The target was the flagellar protein FlgN from Anaerolineae, and the sequence used may represent only one domain of it. The binding site was largely helical, with a mixture of hydrophobic, polar and charged side chains. The designs were 65-residue minibinders. All structures and binding effects described here were computed, not measured, and may be mistaken.

Target sequence: MSTLPIPMLEELKHILSGEIEDYRQLLFLTQHERAALQSGSLIELMATTQDKTHLLQQLTESSRSRQQIGTKLAETAKLPSEASLADLLPFCDETIGQTLNSLRQEFITLAQQLHSLNQENRLLLQTELARINATVNYLLPDISLSAGYSVQGAAAPSSPAPAAGNVLDCHI

Starting binder sequence: MEKVMKKISKLIFKAGEMFSKNDFDKKTIKEIIKELEEILKDNPEFKVLYQVSEGIEILKGVLKI

The predicted pose of the binder on its target:
């Protein structure tokens, strides 16, 4: 029953260990994201988001590699190709299996922490976006007072110059 | 916008219940992932909430562990 090839299990362990380190870094960045949201620091938020995007790309690639090894191991164990790591554990060498189970448990803990913190940060971001929209509306109101200004005829704007698009219109 | 945010919040809450109970049903995880992906496809303006995309990737990882 413990027939899974040790070299493939060692490769799985290596990939999963690297993913766990990346998830730990993702958690650290997510905590920094909360601080940036709470302080209103757009520069720090943008930098943190860029770092998280890079990590997620790395995790997507690592996950594909782990899935490829997992599919081969599942085939060897005569399990469905969708078999999870938990489904593979009974077929592993006892020592490597204990290590893989510890890594699995650590992943679940990190996933739980990330899930909770991402939900909190999502709500903070919604609040920040609402505040930004209110500020834009205050500073750049849509003014339809041009009837009194001189739109009646051509007006224009001459106006303004416009940054407003070429001016011109930008404007508006 | 409020209706879509409510849908997202319900799905995230359901995922949180699985974490809280330490009870991960593969069928439920797959449905949550599918529904969140469809919401982002149908409402691309909500991609600014990148925490939802991160949550999808995390749930995909839980599904395979």
């Amino acid at each position: 029953m413990s027939t899974l090839p040790i070299p493939m299990l060692e490769e799985l362990k290596h990939i999963l260990s690297g993913e766990i380190e990346d998830y730990r870094q993702l958690l650290f960045l997510t905590q920094h994201e909360r601080a940036a949201l709470q302080s209103g620091s757009l520069i720090e938020l943008m930098a943190t988001t860029q770092d998280k995007t890079h990590l997620l790309q790395q995790l997507t690639e690592s996950s594909r590699s782990r899935q490829q090894i997992g599919t081969k191991l599942a085939e060897t164990a005569k399990l469905p190709s969708e078999a999870s790591l938990a489904d593979l554990l009974p077929f592993c060498d006892e020592t490597i299996g204990q290590t893989l189970n510890s890594l699995r448990q650590e992943f679940i803990t990190l996933a739980q922490q990330l899930h909770s913190l991402n939900q909190e940060n999502r709500l903070l971001l919604q609040t920040e976006l609402a505040r930004i929209n209110a500020t834009v509306n205050y500073l750049l109101p849509d003014i339809s007072l041009s009837a009194g200004y001189s739109v009646q005829g051509a007006a224009a704007p001459s106006s303004p110059a416009p940054a407003a698009g070429n001016v011109l219109d930008c404007h508006i | 916008m409020e209706k879509v945010m409510k849908k997202i919040s319900k799905l995230i809450f359901k995922a949180g219940e699985m974490f809280s109970k330490n009870d991960f049903d593969k069928k439920t995880i797959k449905e949550i992932i599918k529904e969140l992906e469809e919401i982002l496809k149908d409402n691309p303006e909500f991609k600014v909430l990148y925490q939802v995309s991160e949550g999808i990737e995390i749930l995909k990882g839980v599904l395979k562990i």

Each variant was made from, and compared with, the best design at that point, called the parent sequence.

## Variant 1: position 65

The swap was I to K at position 65, and the predicted outcome was a large loss of affinity. The binder's terminal isoleucine had packed against target R104, F107 and I108, with its backbone hydrogen-bonded to A86 and R104. With lysine, no reliable pose emerged. A positive charge probably suited neither the hydrophobic surface nor the nearby arginine.

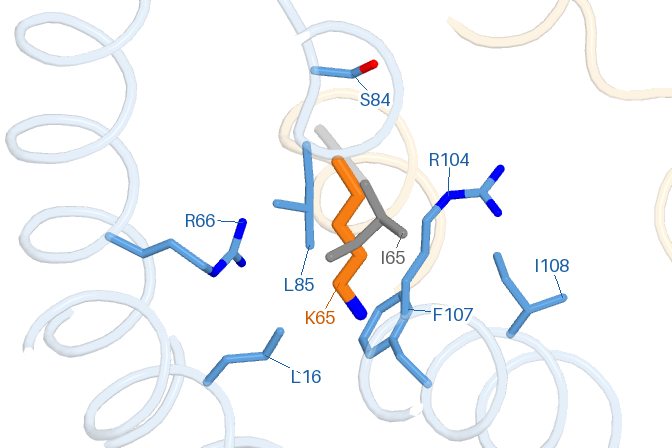
I to K at position 65, overlaid on the parent's pose near target R104, F107 and I108, with the old side chain gray, the new one orange and target residues blue. Here and below, any dashes link polar atoms that lie close in one sampled model; a bond that most other predictions lack is treated as absent in the text.

## Variant 2: position 65

I to M at position 65 was a winner by a wide margin for predicted binding. Methionine kept the isoleucine's contacts and also reached target L16 and R66, suggesting that a longer, flexible hydrophobic chain filled the pocket better. This variant became the parent sequence.

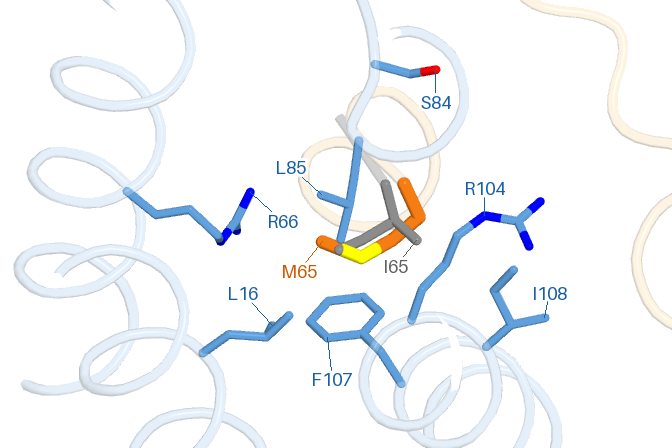
I to M at position 65, near target L16, R66, R104 and F107.

## Variant 3: positions 5 and 50

The model suggested that M to R at position 5, with Y to P at position 50, left affinity higher than before. Binder M5 had packed on target Q126, whereas arginine found no steady partner. Binder Y50 had contacted target R122 and Q126, whereas proline lay against T49. These contacts did not readily explain the gain, and neither swap was tested alone. Both were carried forward.

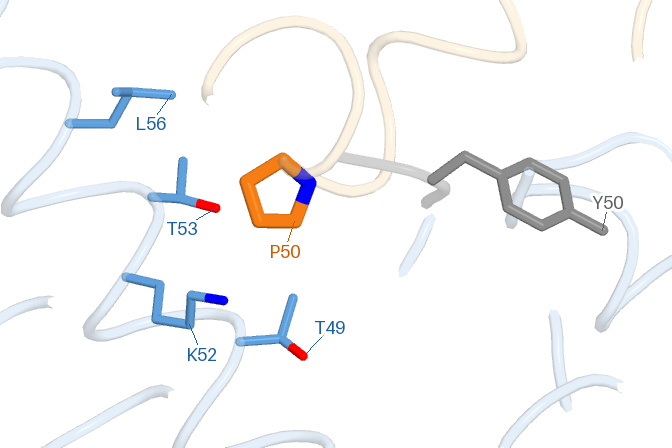
Y to P at position 50, with the old binder overlaid on the new pose, near target T49, K52 and L56.

## Variant 4: position 63

L to N at position 63 produced essentially unaltered binding in the model. Both side chains only grazed target S84, which probably explained the tolerance. The swap was not kept.

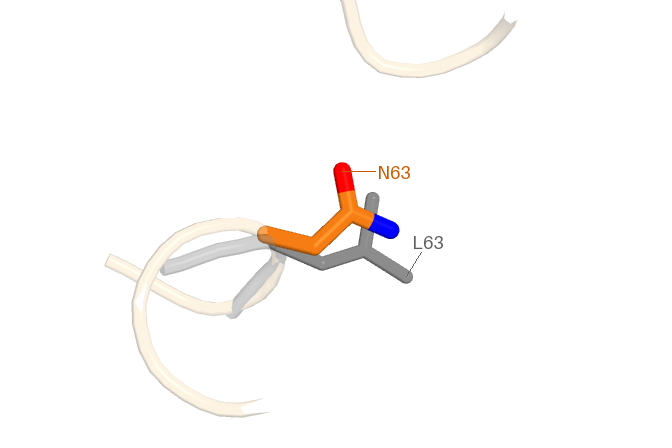
L to N at position 63, with no target residue near enough to be drawn.

## Variant 5: position 19

With F to L at position 19, predicted affinity declined. The binder's ring, on its first helix, had covered target A111, Q112 and H115. Leucine no longer reached A111, and binder I12 lost its backbone hydrogen bond to H115. The smaller side chain apparently covered this surface less well, and phenylalanine stayed.

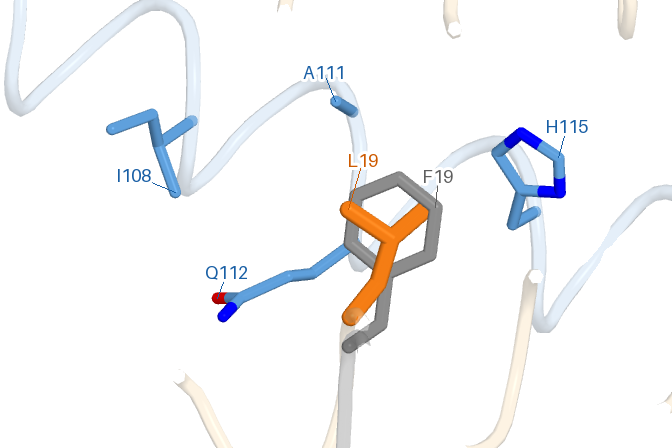
F to L at position 19, near target A111, Q112 and H115.

## Variant 6: positions 22 and 54

The swaps were N to Q at position 22 and E to K at position 54, and the prediction was a large loss of affinity. Binder N22, in a loop, had only brushed the target. Binder E54, on the fourth helix, had formed a salt bridge with target K52 and a hydrogen bond to N118, while packing on L26 and L56. The variant had no dependable pose and was dropped, with the charge reversal the likelier cause.

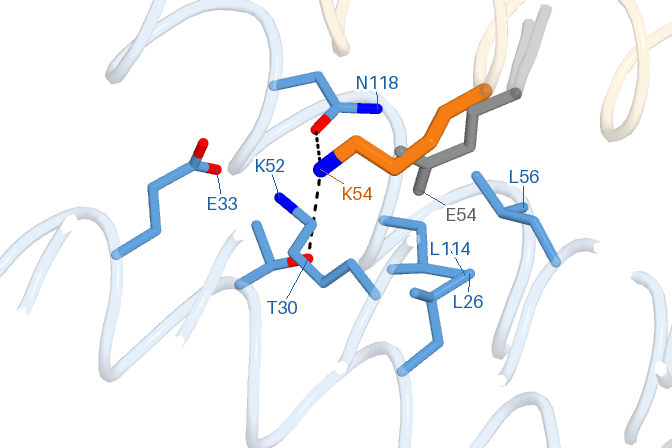
E to K at position 54, near target L26, K52, L56 and N118.

## Variant 7: position 54

E to K at position 54, on its own, was a heavy loser for predicted binding. Again the binder could not be placed with confidence, so this swap sufficed without the change at position 22. Lysine presumably turned the attraction to target K52 into repulsion. Glutamate was retained.

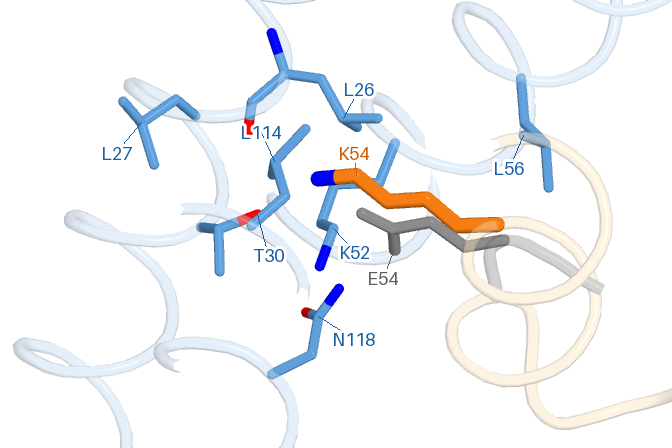
E to K at position 54, overlaid on the parent's pose near target K52, L56 and N118.

## Variant 8: positions 51 and 65

The model suggested that Q to Y at position 51, with M to L at position 65, left affinity about where it was. Tyrosine preserved the glutamine's hydrogen bond to target E33 and added packing on E33, N121, R122, L125 and I172. Leucine held target R104 and F107 but gave up L16, R66 and I108. A gain may have offset a loss, though the effects were not separated. The parent sequence stood.

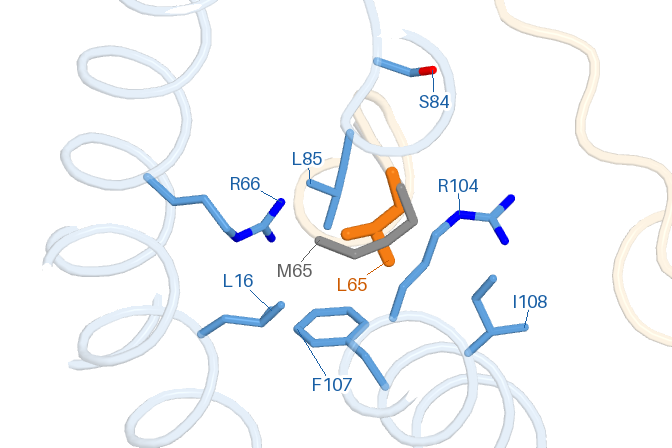
M to L at position 65, near target L16, R66, R104 and F107.

## Variant 9: positions 61 and 64

G to L at position 61, with K to E at position 64, produced tighter predicted binding. On the binder's fourth helix, glycine had scarcely met the target, whereas leucine packed on target Y23 and F107. Glutamate kept the lysine's contacts with target Q67 and L85, adding a salt bridge to R66 and a hydrogen bond to Q67. The pose shifted, bringing binder E45 and V48 against target I172. Either the filled space or the matched charge could have helped, and both swaps entered the parent sequence.

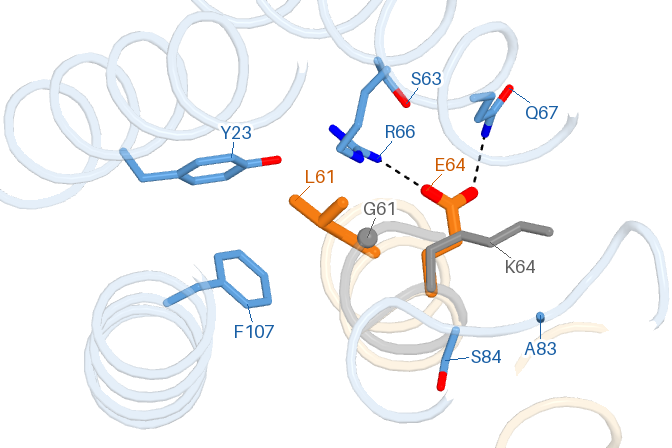
G to L at position 61 and K to E at position 64, near target Y23, R66, Q67 and F107.

## Variant 10: positions 54 and 57

With E to S at position 54 and E to L at position 57, predicted affinity fell sharply. Serine still contacted target L56 and N118 but lost the salt bridge to K52. Leucine packed on target L59, where glutamate had lacked a steady partner. The pose moved, and binder I12 lost contact with target H115, Q119 and R122. Neither swap was kept.

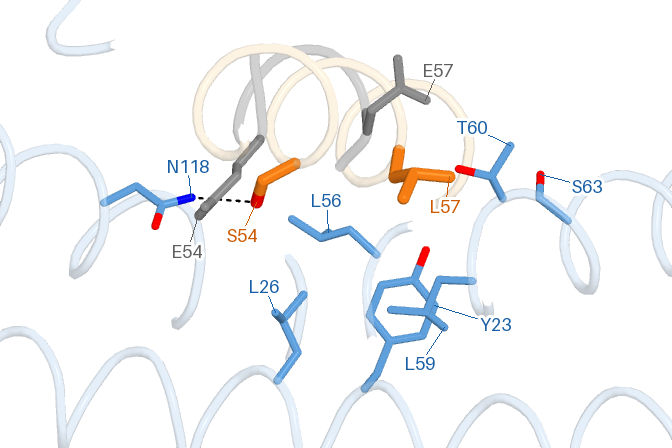
E to S at position 54 and E to L at position 57, near target L56, L59 and N118.

## Variant 11: position 57

The swap was E to L at position 57 alone, and the predicted outcome was a loss of affinity, milder than for the pair. Leucine again reached target L59, and again the pose shifted and binder I12 lost the same contacts. The new packing seemingly came at the expense of the first helix, and the variant was set aside.

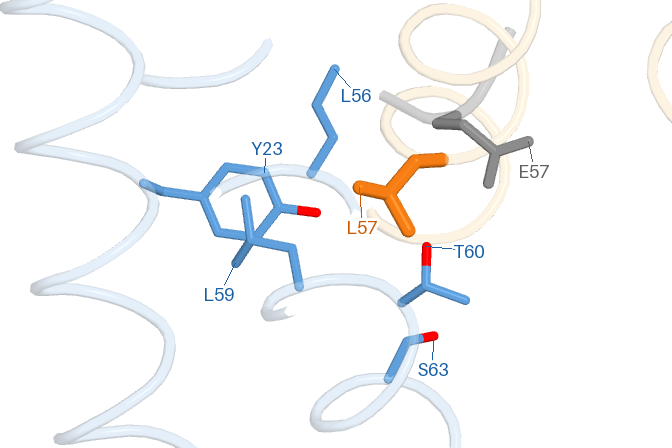
E to L at position 57, near target L56, L59 and T60.

## Variant 12: positions 7 and 9

K to R at position 7, with S to E at position 9, was a loser by a wide margin in the model. Position 7 had no lasting target contact with either residue, and position 9 only skimmed target R122 before, and R122 and Q126 after. These local contacts did not explain the loss, but the pose shifted and binder I12 and G16 lost their backbone hydrogen bonds to target H115. The parent sequence was unchanged.

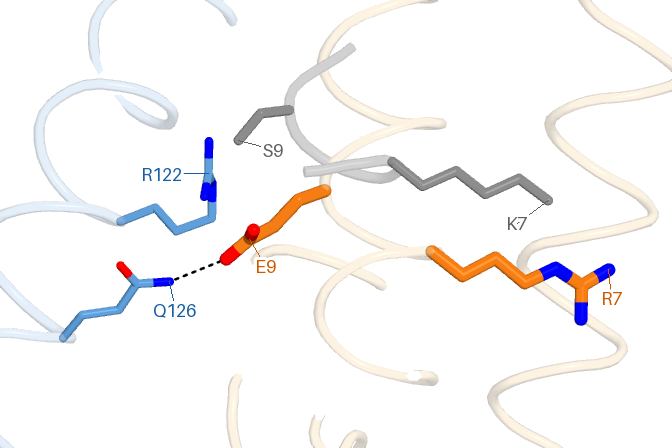
K to R at position 7 and S to E at position 9, with target R122 and Q126.

## Variant 13: position 54

The model suggested that E to S at position 54, by itself, left affinity far lower than before. Serine maintained the contacts with target L56 and N118, but not the salt bridge to K52. Together with the lysine result, this implied that the negative charge mattered and a hydrogen bond was no substitute. The swap was discarded.

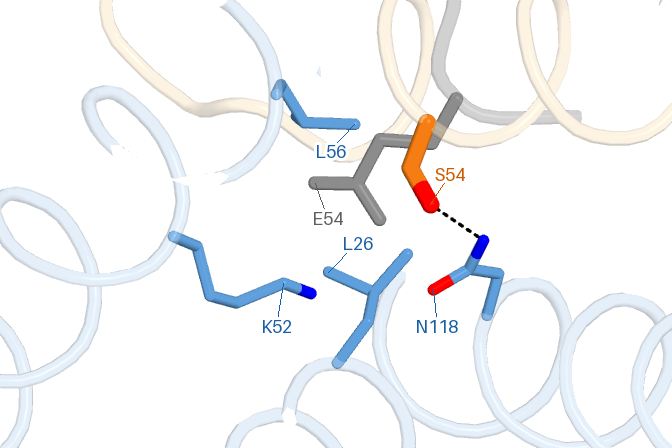
E to S at position 54, near target K52, L56 and N118.

## Variant 14: positions 20 and 54

S to V at position 20, with E to S at position 54, produced much weaker predicted binding. Valine lost the serine's marginal contact with target Q112, and the salt bridge to target K52 was again absent. The valine evidently offered no rescue, and neither swap was adopted.

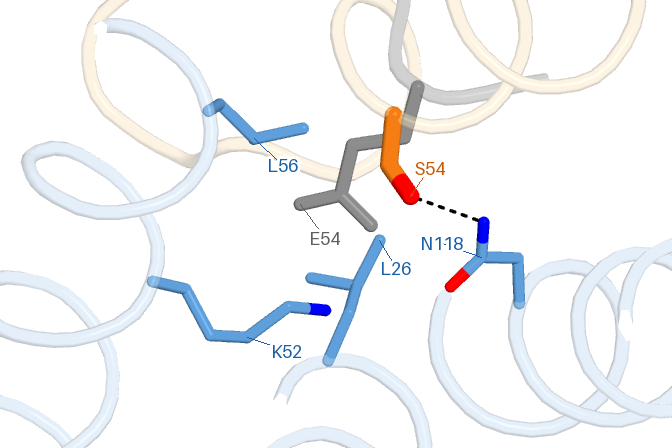
E to S at position 54, near target L26, K52, L56 and N118.

## Variant 15: positions 20 and 65

With S to Q at position 20 and M to W at position 65, predicted affinity declined steeply. Position 20 remained peripheral, grazing target H115 instead of Q112. Tryptophan reached target L85 and L103 but lost the methionine's packing on R66 and its backbone hydrogen bonds with A86 and R104, and the pose shifted. The ring was plausibly too bulky, although it was not tested alone. The variant was dropped.

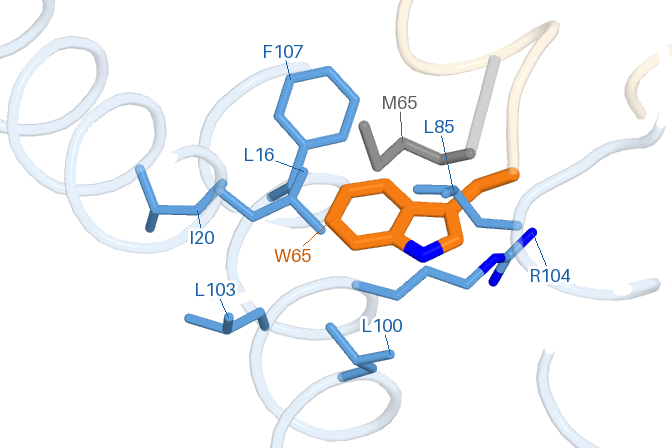
M to W at position 65, near target L16, L85, L103, R104 and F107.

## Variant 16: position 58

The swap was I to V at position 58, and the predicted outcome was a large loss of affinity. Isoleucine, on the binder's fourth helix, had packed on target A111 and L114, whereas valine reached only A111. The pose shifted, and the third helix lost contact with target I172. A single methyl group thus appeared important to the fit, and isoleucine stayed.

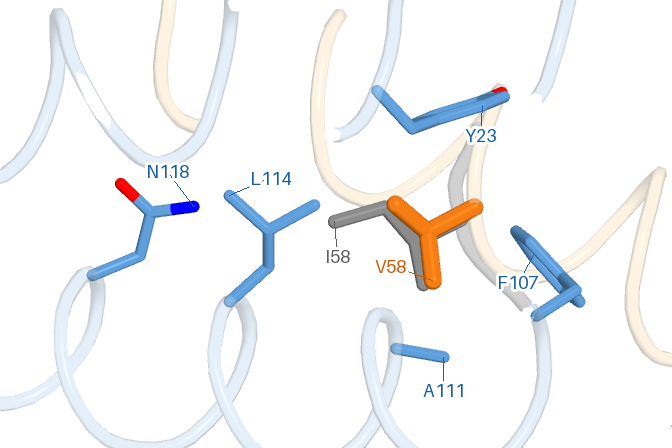
I to V at position 58, near target F107, A111 and L114.

## Variant 17: position 51

Q to F at position 51 was a heavy loser for predicted binding. Glutamine had hydrogen-bonded to target E33 and packed on N118, N121 and R122, of which phenylalanine kept only R122 in a shifted pose. Tyrosine had earlier preserved the bond to E33, so the missing polar group was a likelier cause than the ring itself. The swap was not kept.

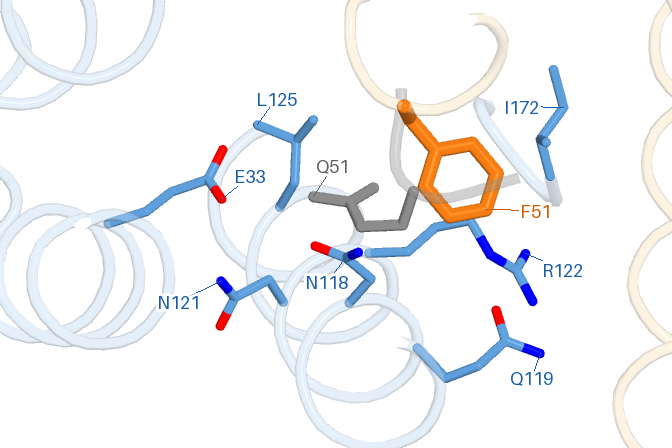
Q to F at position 51, near target E33, N118, N121 and R122.

## The final design and the target's preferences

The best design was variant 9, which had a confidently modelled interface and was predicted to bind far better than the start. It carried M to R at position 5, Y to P at position 50, G to L at position 61, K to E at position 64 and I to M at position 65.

Final binder sequence: MEKVRKKISKLIFKAGEMFSKNDFDKKTIKEIIKELEEILKDNPEFKVLPQVSEGIEILKLVLEM

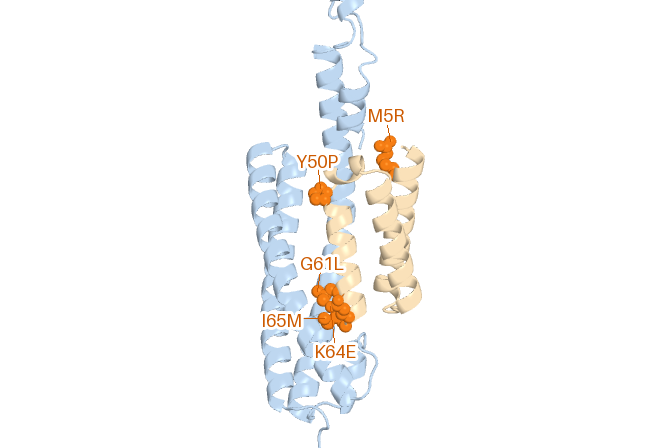
The whole final complex, with the target pale blue, the binder pale orange and side chains that differ from the start as orange spheres.

The predictions favored an interface carried by the binder's fourth helix and terminal residue. Position 54 needed a negative charge facing target K52, position 58 enough hydrophobic length to reach L114, and position 65 a flexible hydrophobic chain for the pocket around L16 and F107. Position 51 appeared to need a hydrogen-bond donor for target E33. Leucine at 61 and glutamate at 64 were favored as a pair, meeting target Y23, F107 and R66. On the first helix, phenylalanine was preferred at 19, and several poorer variants lost the contacts of binder I12 around target H115.

The predictions argued against removing or reversing the charge at 54, shrinking 19 or 58, placing phenylalanine at 51, and putting lysine or, less certainly, tryptophan at 65. They also disfavored leucine at 57, where an added contact came with the loss of established ones.